The target, an Lrp/AsnC family transcriptional regulator from Sphingosinithalassobacter, presents a chemically mixed site: strands with backbone groups available for hydrogen bonding, greasy phenylalanine and methionine side chains, and charges of both signs. A 77-residue minibinder has to cover the greasy parts while accommodating the polar groups beside them.

Target sequence: MRSTSASFRSSERLDSFDLQLLELLQQDALMTAERLADHVALSASAITRRVRRLRESGVIRADVAVLACDFTDARLNALVLVQVREHAEERGLGALRERLSATPEVQTLLDISGQYDLALLISARDMNDFNALTDRLLQQDPAVQRYETRFAKRTHKQSLFVPLGTGQD

Starting binder: MSDQEVIRKILDIAEKKGYKASLSLGKNGYFVIQVSGISEEDLEELEKEIKKEHPEMFEKYKIVFVRSEEEKEKYLQ

The two are predicted to dock like this:
Amino acid sequence: MRSTSASFRSSERLDSFDLQLLELLQQDALMTAERLADHVALSASAITRRVRRLRESGVIRADVAVLACDFTDARLNALVLVQVREHAEERGLGALRERLSATPEVQTLLDISGQYDLALLISARDMNDFNALTDRLLQQDPAVQRYETRFAKRTHKQSLFVPLGTGQD
Amino acid sequence: MSDQEVIRKILDIAEKKGYKASLSLGKNGYFVIQVSGISEEDLEELEKEIKKEHPEMFEKYKIVFVRSEEEKEKYLQ
């Protein structure tokens, strides 16, 4: 992640109130400061200032719409496990990760442990689209030793929510 | 009907008979249906049933049925 500073250190400077606001805003980013004040022991004006800081600092990376599951269910979803030939970044793994990260159909990209090195969640229009996409991204990349695809039968949940521990007690 | 829903229905046919089944993308555009714990004869019957229920998939796509991970690996290389 690049920013105007040398490093991103927002987690080191967040207090309990910031964490409470972040949990609520992850559930509904359109909550007003007045509504947030019903849940967090701060004035609306203090909340407004903090939320602005959280957005300007990049702690809140983006505000985006989440579509109805009808849109997700109309697509072909798959988990793809990738084994690379060589684990060194300069021998192709870095370039592969960059291309995958830049591809909108790749909704998740993880380094994983075990026999496979990467796990991808791919959303494609249909099986033809999926075949063309994986051919371009994986089959034609010499860094890829092999990959295995698990097509989803149904999506029950797909969430970006990060629990911050504010309601544990 | 989306391809995801058709895939689910295809795999459900095998699962209703007590088998574990999966779909994978294979080499050269093959789609590989692995059905575990099935005899060769019962796999042939299952393949006929699936093809009868979903003939469009077999017209659109190259689909093969295998019984084991070893057989599946031949299509993934």
């Amino acid at each position: 992640m690049r920013s105007t500073s040398a490093s991103f250190r927002s987690s080191e400077r967040l207090d309990s109130f910031d964490l409470q606001l972040l949990e609520l805003l992850q559930q509904d980013a359109l909550m007003t400061a007045e509504r947030l004040a019903d849940h967090v022991a701060l004035s609306a004006s203090a909340i407004t200032r903090r939320v602005r800081r959280l957005r300007e600092s990049g702690v809140i990376r983006a505000d985006v719409a989440v579509l109805a599951c009808d849109f997700t269910d109309a697509r072909l979803n798959a988990l793809v496990l990738v084994q690379v030939r060589e684990h060194a970044e300069e021998r192709g793994l870095g370039a592969l990760r960059e291309r995958l990260s830049a591809t909108p159909e790749v909704q998740t990209l993880l380094d994983i442990s075990g026999q496979y090195d990467l796990a991808l969640l791919i959303s494609a229009r249909d099986m033809n689209d999926f075949n063309a996409l994986t051919d371009r991204l994986l089959q034609q990349d010499p860094a890829v030793q092999r990959y295995e695809t698990r097509f989803a039968k149904r999506t029950h949940k797909q969430s970006l929510f990060v629990p911050l521990g504010t309601g544990q007690d | 009907m989306s391809d995801q829903e058709v895939i689910r229905k295809i795999l459900d046919i095998a699962e209703k008979k007590g088998y574990k089944a999966s779909l994978s993308l294979g080499k050269n555009g093959y789609f590989v249906i692995q059905v575990s714990g099935i005899s060769e004869e019962d796999l042939e019957e299952l393949e006929k049933e699936i093809k009868k229920e979903h003939p469009e998939m077999f017209e659109k796509y190259k689909i093969v049925f295998v019984r084991s991970e070893e057989e599946k690996e031949k299509y993934l290389q």

All structures and binding changes described here are a model's predictions, not experimental observations.

## Histidine at 23

How does L23H, in the binder's first strand, compare with the starting design? It comes out behind in the prediction and is dropped. Leu23 lies against the target's Phe151, whereas the histidine variant cannot be placed reliably. A polar ring may suit this greasy spot poorly, but there are no trustworthy contacts to check.

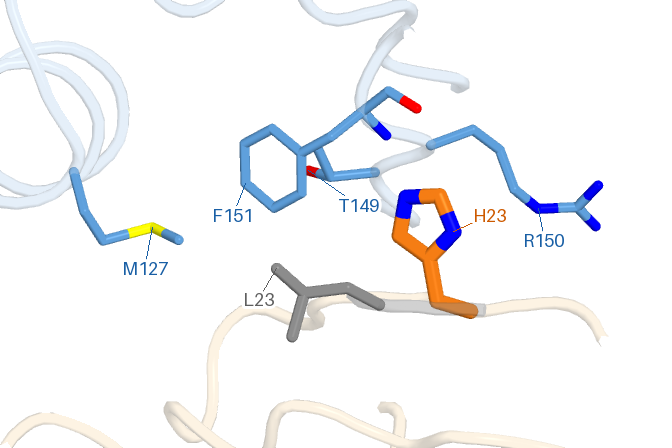
L23H near target Met127, Thr149, Arg150 and Phe151, with the old side chain gray, the new one orange and target residues blue. Throughout, dashed lines are the polar contacts of just the one model drawn; the discussion ignores those that don't recur across predictions.

## Lysine at 29

What does G29K do in a binder loop? The calculation favors it, making this the best design so far. Gly29 only grazes the target's Asn131, while lysine forms a salt bridge with target Asp135 and a hydrogen bond to target Tyr147. Binder Leu25 also gains backbone hydrogen bonding with target Thr149. These gains plausibly outweigh losses elsewhere, including the salt bridge from binder Asp12 to target Lys153.

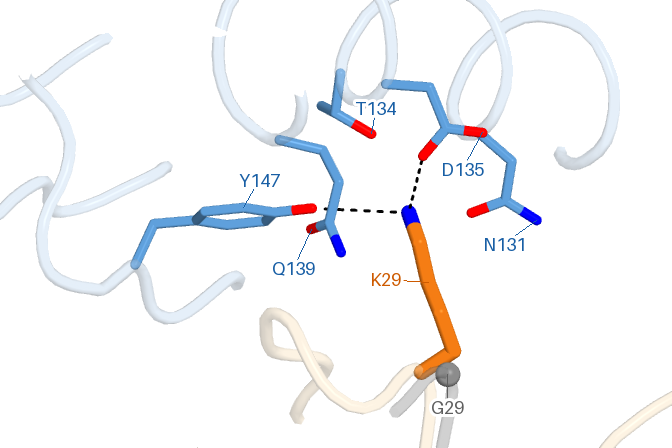
G29K near target Asn131, Asp135 and Tyr147, with the old binder laid onto the new pose.

## Arginine at 11

Does the binder's first helix accept L11R? The variant falls far behind in the prediction and is discarded. Leu11 rests against the target's Lys153, whose long hydrocarbon stem can serve as a nonpolar surface. Arginine would bring positive charge next to positive charge, though repulsion remains an inference because the model finds no dependable pose.

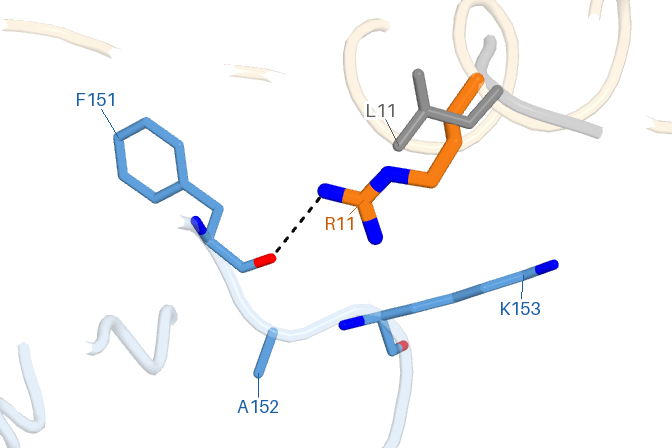
L11R beside target Phe151, Ala152 and Lys153.

## Serine at 25

What follows from L25S in the binder's first strand? It is superior by the score and is carried forward with Lys29. Leu25 touches the target's Phe130 and Phe151. Serine gives up Phe130 but keeps Phe151 and the backbone pairing with target Thr149, to which it also hydrogen-bonds.

Nearby, binder Leu23 gains a backbone hydrogen bond with Phe151, and binder Lys27 bonds to the backbone of target Gln145. The smaller side chain may let the strands settle together more closely.

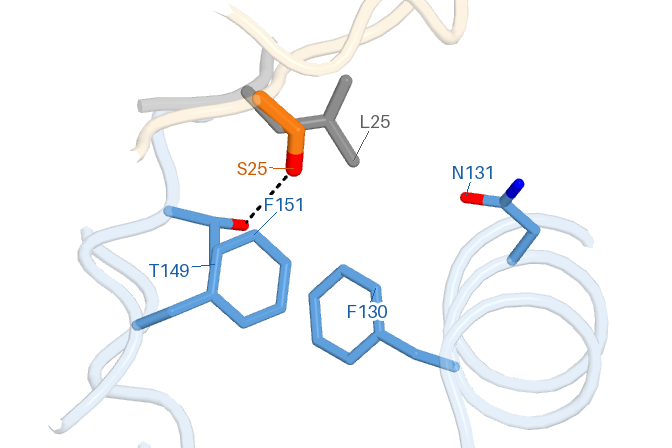
L25S among target Phe130, Asn131, Thr149 and Phe151.

## Tryptophan at 23

How does L23W fare in the same strand? The calculation disfavors it, so leucine stays. Tryptophan reaches the target's Met127 as well as Phe151, but the backbone hydrogen bond to Phe151 disappears, and binder Ile7 loses touch with Met127. The bulky, rigid ring may be crowding its neighbors.

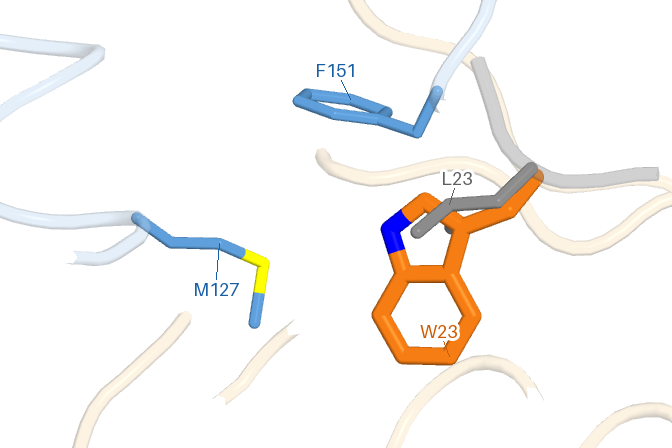
L23W beside target Met127 and Phe151.

## Tryptophan at 15

What is the effect of E15W in the binder's first helix? This variant is inferior by the score and is set aside. Glu15 forms a salt bridge with the target's Lys153, while tryptophan finds no lasting partner. Giving up a charge pair for nothing in return is the likely cost.

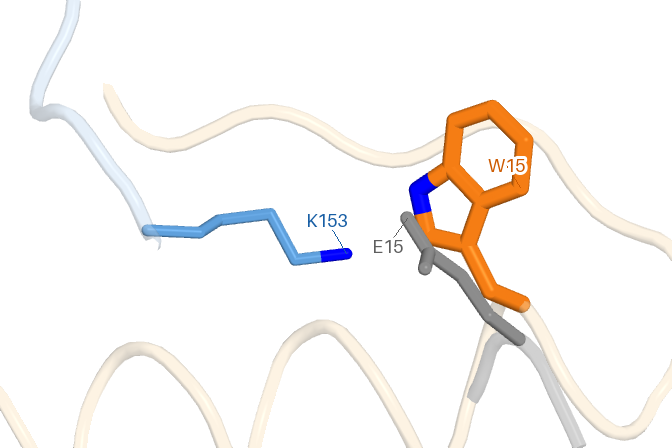
E15W near target Lys153.

## Methionine at 3

Where does D3M, near the start of that helix, leave the design? It comes out behind in the prediction, and aspartate is kept. Asp3 sits close to the like charge of target Asp126, but it also touches target Met127 and hydrogen-bonds to its backbone. Methionine removes the charge and contacts target Leu76 and Met127, yet its side chain cannot make that bond. The hydrogen bond seems to be worth more than the added nonpolar contact.

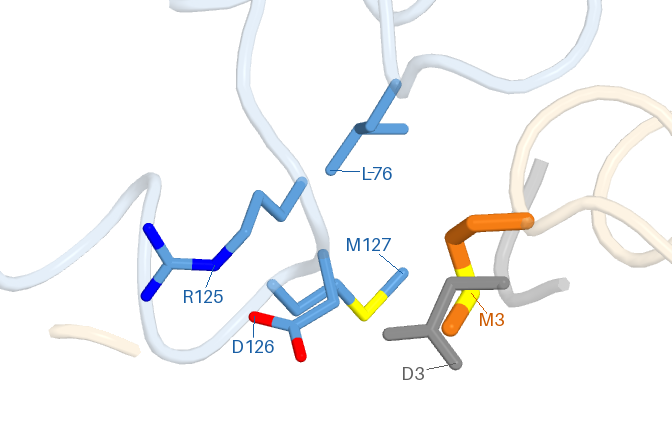
D3M among target Leu76, Arg125, Asp126 and Met127.

## Methionine at 8

How does the model treat R8M, further along the helix? It is disfavored by the calculation and not retained. Arg8 lies near the target's Arg154, and methionine exchanges that like-charge pairing for contact with target Lys153. Binder Gln4 loses a hydrogen bond to the Lys153 backbone, but otherwise the contacts offer little explanation.

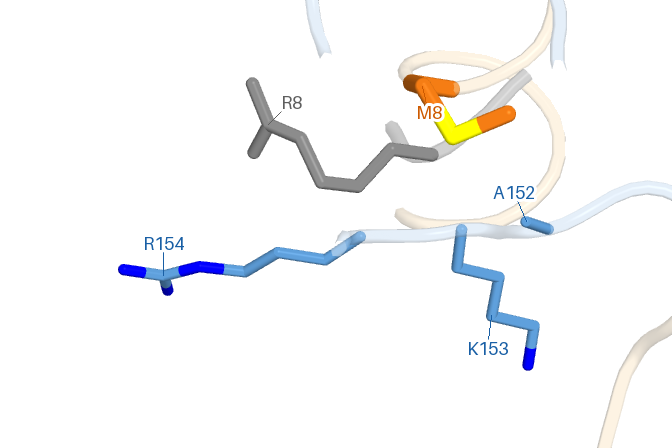
R8M near target Ala152, Lys153 and Arg154.

## Methionine at 23

What happens with L23M in the binder's first strand? It comes out ahead in the prediction and joins Lys29 and Ser25 in the best design so far. Methionine keeps leucine's contact with the target's Phe151, while binder Ser2 and Gln4 gain hydrogen bonds to target Asp73.

The backbone bond to Phe151 is lost, as with tryptophan, so that loss alone cannot account for tryptophan's result. Taken together, the variants at 23 suggest a preference for a flexible, nonpolar chain over a ring.

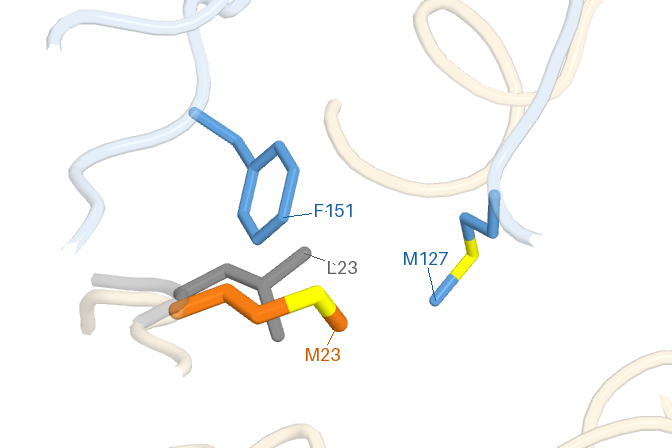
L23M beside target Met127 and Phe151.

## Positions 27 and 60

How does K27P/K60E, altering a binder loop and the third helix, perform? The pair is far inferior by the score, and neither replacement is kept. Although near the positive charge of target Arg85, Lys27 lies along target Gln139, Arg146 and Tyr147. It also hydrogen-bonds to the backbones of target Val144 and Gln145, and through its own backbone to Gln139. Proline retains only the Tyr147 contact.

Binder Lys60 just brushes target Asn128, and Glu60 has no stable partner here. The loop is the likelier culprit, but this variant cannot separate the two.

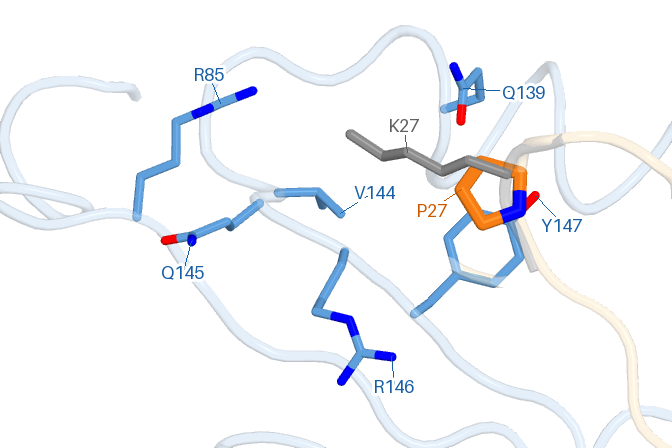
K27P near target Arg85, Gln139, Val144, Gln145, Arg146 and Tyr147.

## Proline at 27

What does K27P do by itself? The calculation strongly disfavors it, and lysine stays. Proline still touches the target's Gln139 and Tyr147, but all of lysine's hydrogen bonds vanish. With neither a backbone NH nor a side-chain amine, proline has no hydrogen to donate, and it also restricts the loop's shape. This replacement alone is enough for a large predicted loss.

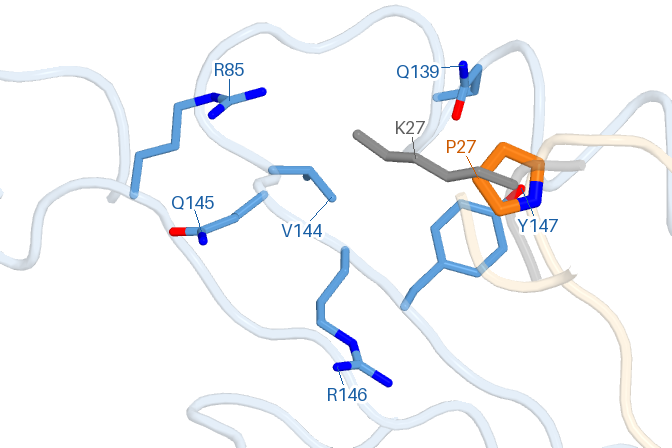
K27P beside target Gln139, Val144, Gln145 and Tyr147.

## Positions 60 and 61

What comes of K60E/Y61F, in the binder's third helix and the following loop? The variant is superior by the score and becomes the best design so far. Glu60 now hydrogen-bonds to the target's Asn128, which lysine scarcely reached. Phe61 keeps tyrosine's contacts with target Met127 and Asn128 without the hydroxyl. Either the new bond or the less polar ring could be responsible, since neither replacement is tested alone.

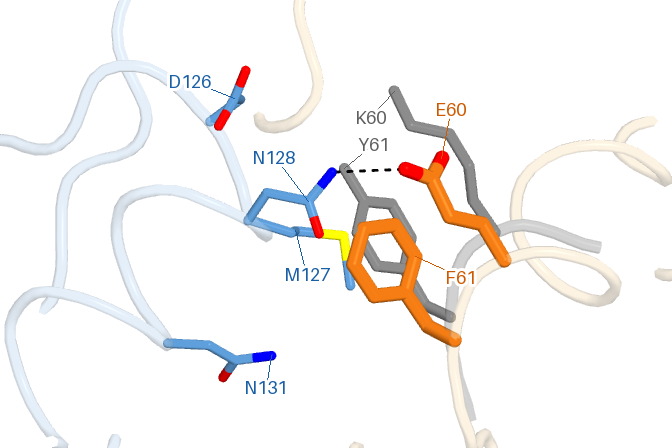
K60E/Y61F near target Asp126, Met127, Asn128 and Asn131.

## Positions 2 and 27

How does S2T/K27P, affecting the binder's amino terminus and the loop at 27, compare? It lands far behind in the prediction and is rejected. Ser2 hydrogen-bonds to the backbone of target Asp73 and touches target Ala74, whereas threonine merely skims Ala74. Pro27 contacts only target Tyr147. Proline's earlier result could account for the drop, leaving threonine's share unknown.

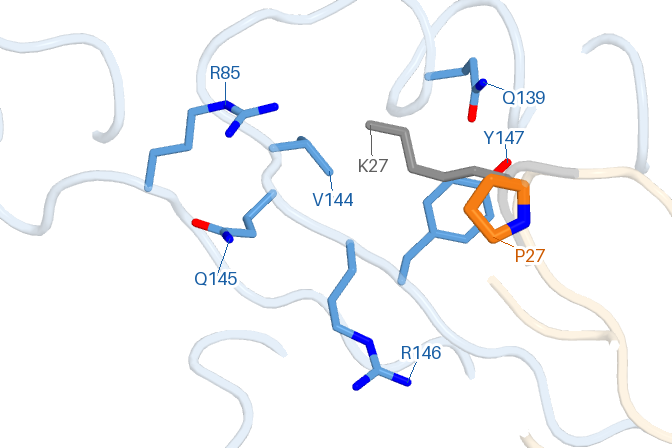
K27P near target Gln139, Gln145, Arg146 and Tyr147.

## Positions 27 and 56

What is the result of K27P/E56K, which includes a charge reversal in the binder's third helix? It is heavily disfavored by the calculation and goes no further. Neither Glu56 nor Lys56 engages the target consistently. Pro27 touches target Gln139 and Tyr147 but again lacks lysine's hydrogen bonds, the probable source of the loss.

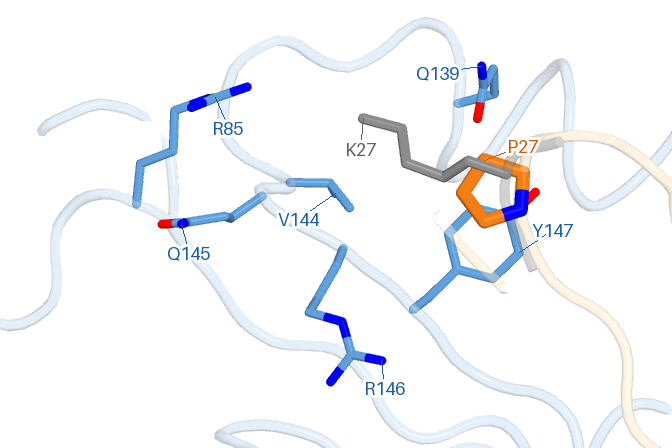
K27P beside target Arg85, Gln139, Val144 and Tyr147.

## Positions 27 and 77

How does K27P/Q77N, which also shortens the binder's carboxy-terminal side chain, fare? It is inferior by the score and is not adopted. Binder Gln77 lies against target Arg146 and hydrogen-bonds to the backbone of target Tyr147. Asparagine loses that bond and hardly reaches Arg146, while Pro27 keeps only Tyr147. The contacts do not explain why the setback is smaller than for the other proline variants.

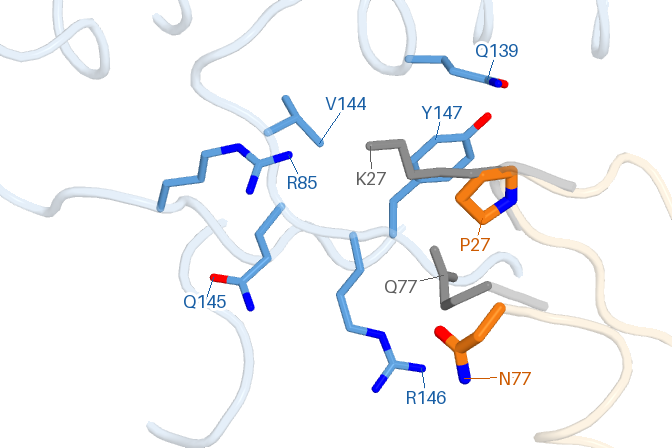
K27P/Q77N near target Gln139, Gln145, Arg146 and Tyr147.

## What this target wants

The best design overall carries L23M/L25S/G29K/K60E/Y61F. It comes out far ahead of the starting design in the prediction, with a confidently modelled interface.

Final binder: MSDQEVIRKILDIAEKKGYKASMSSGKNKYFVIQVSGISEEDLEELEKEIKKEHPEMFEEFKIVFVRSEEEKEKYLQ

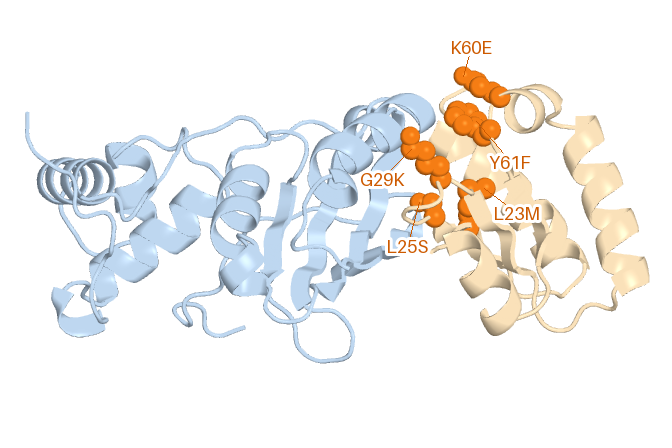
The whole final complex, with the target pale blue, the binder pale orange and side chains that differ from the start as orange spheres.

Along the binder's first strand, the predictions favor flexible, nonpolar Met23 against target Phe151 and small, polar Ser25 pairing with target Thr149. In the adjoining loop they favor lysines, with Lys27 donating hydrogen bonds to the target backbone and Lys29 meeting target Asp135.

In the first helix, they favor keeping Asp3 for the backbone of target Met127, along with Arg8, nonpolar Leu11 and acidic Glu15 around target Lys153. Binder Glu60 and Phe61 are favored as a pair beside target Met127 and Asn128.

The calculation argues most strongly against proline at binder position 27 and arginine at 11. It also disfavors histidine or tryptophan at 23, and trading the charged residues at 3, 8 or 15 for the greasy ones tried, even where that removes an apparent repulsion.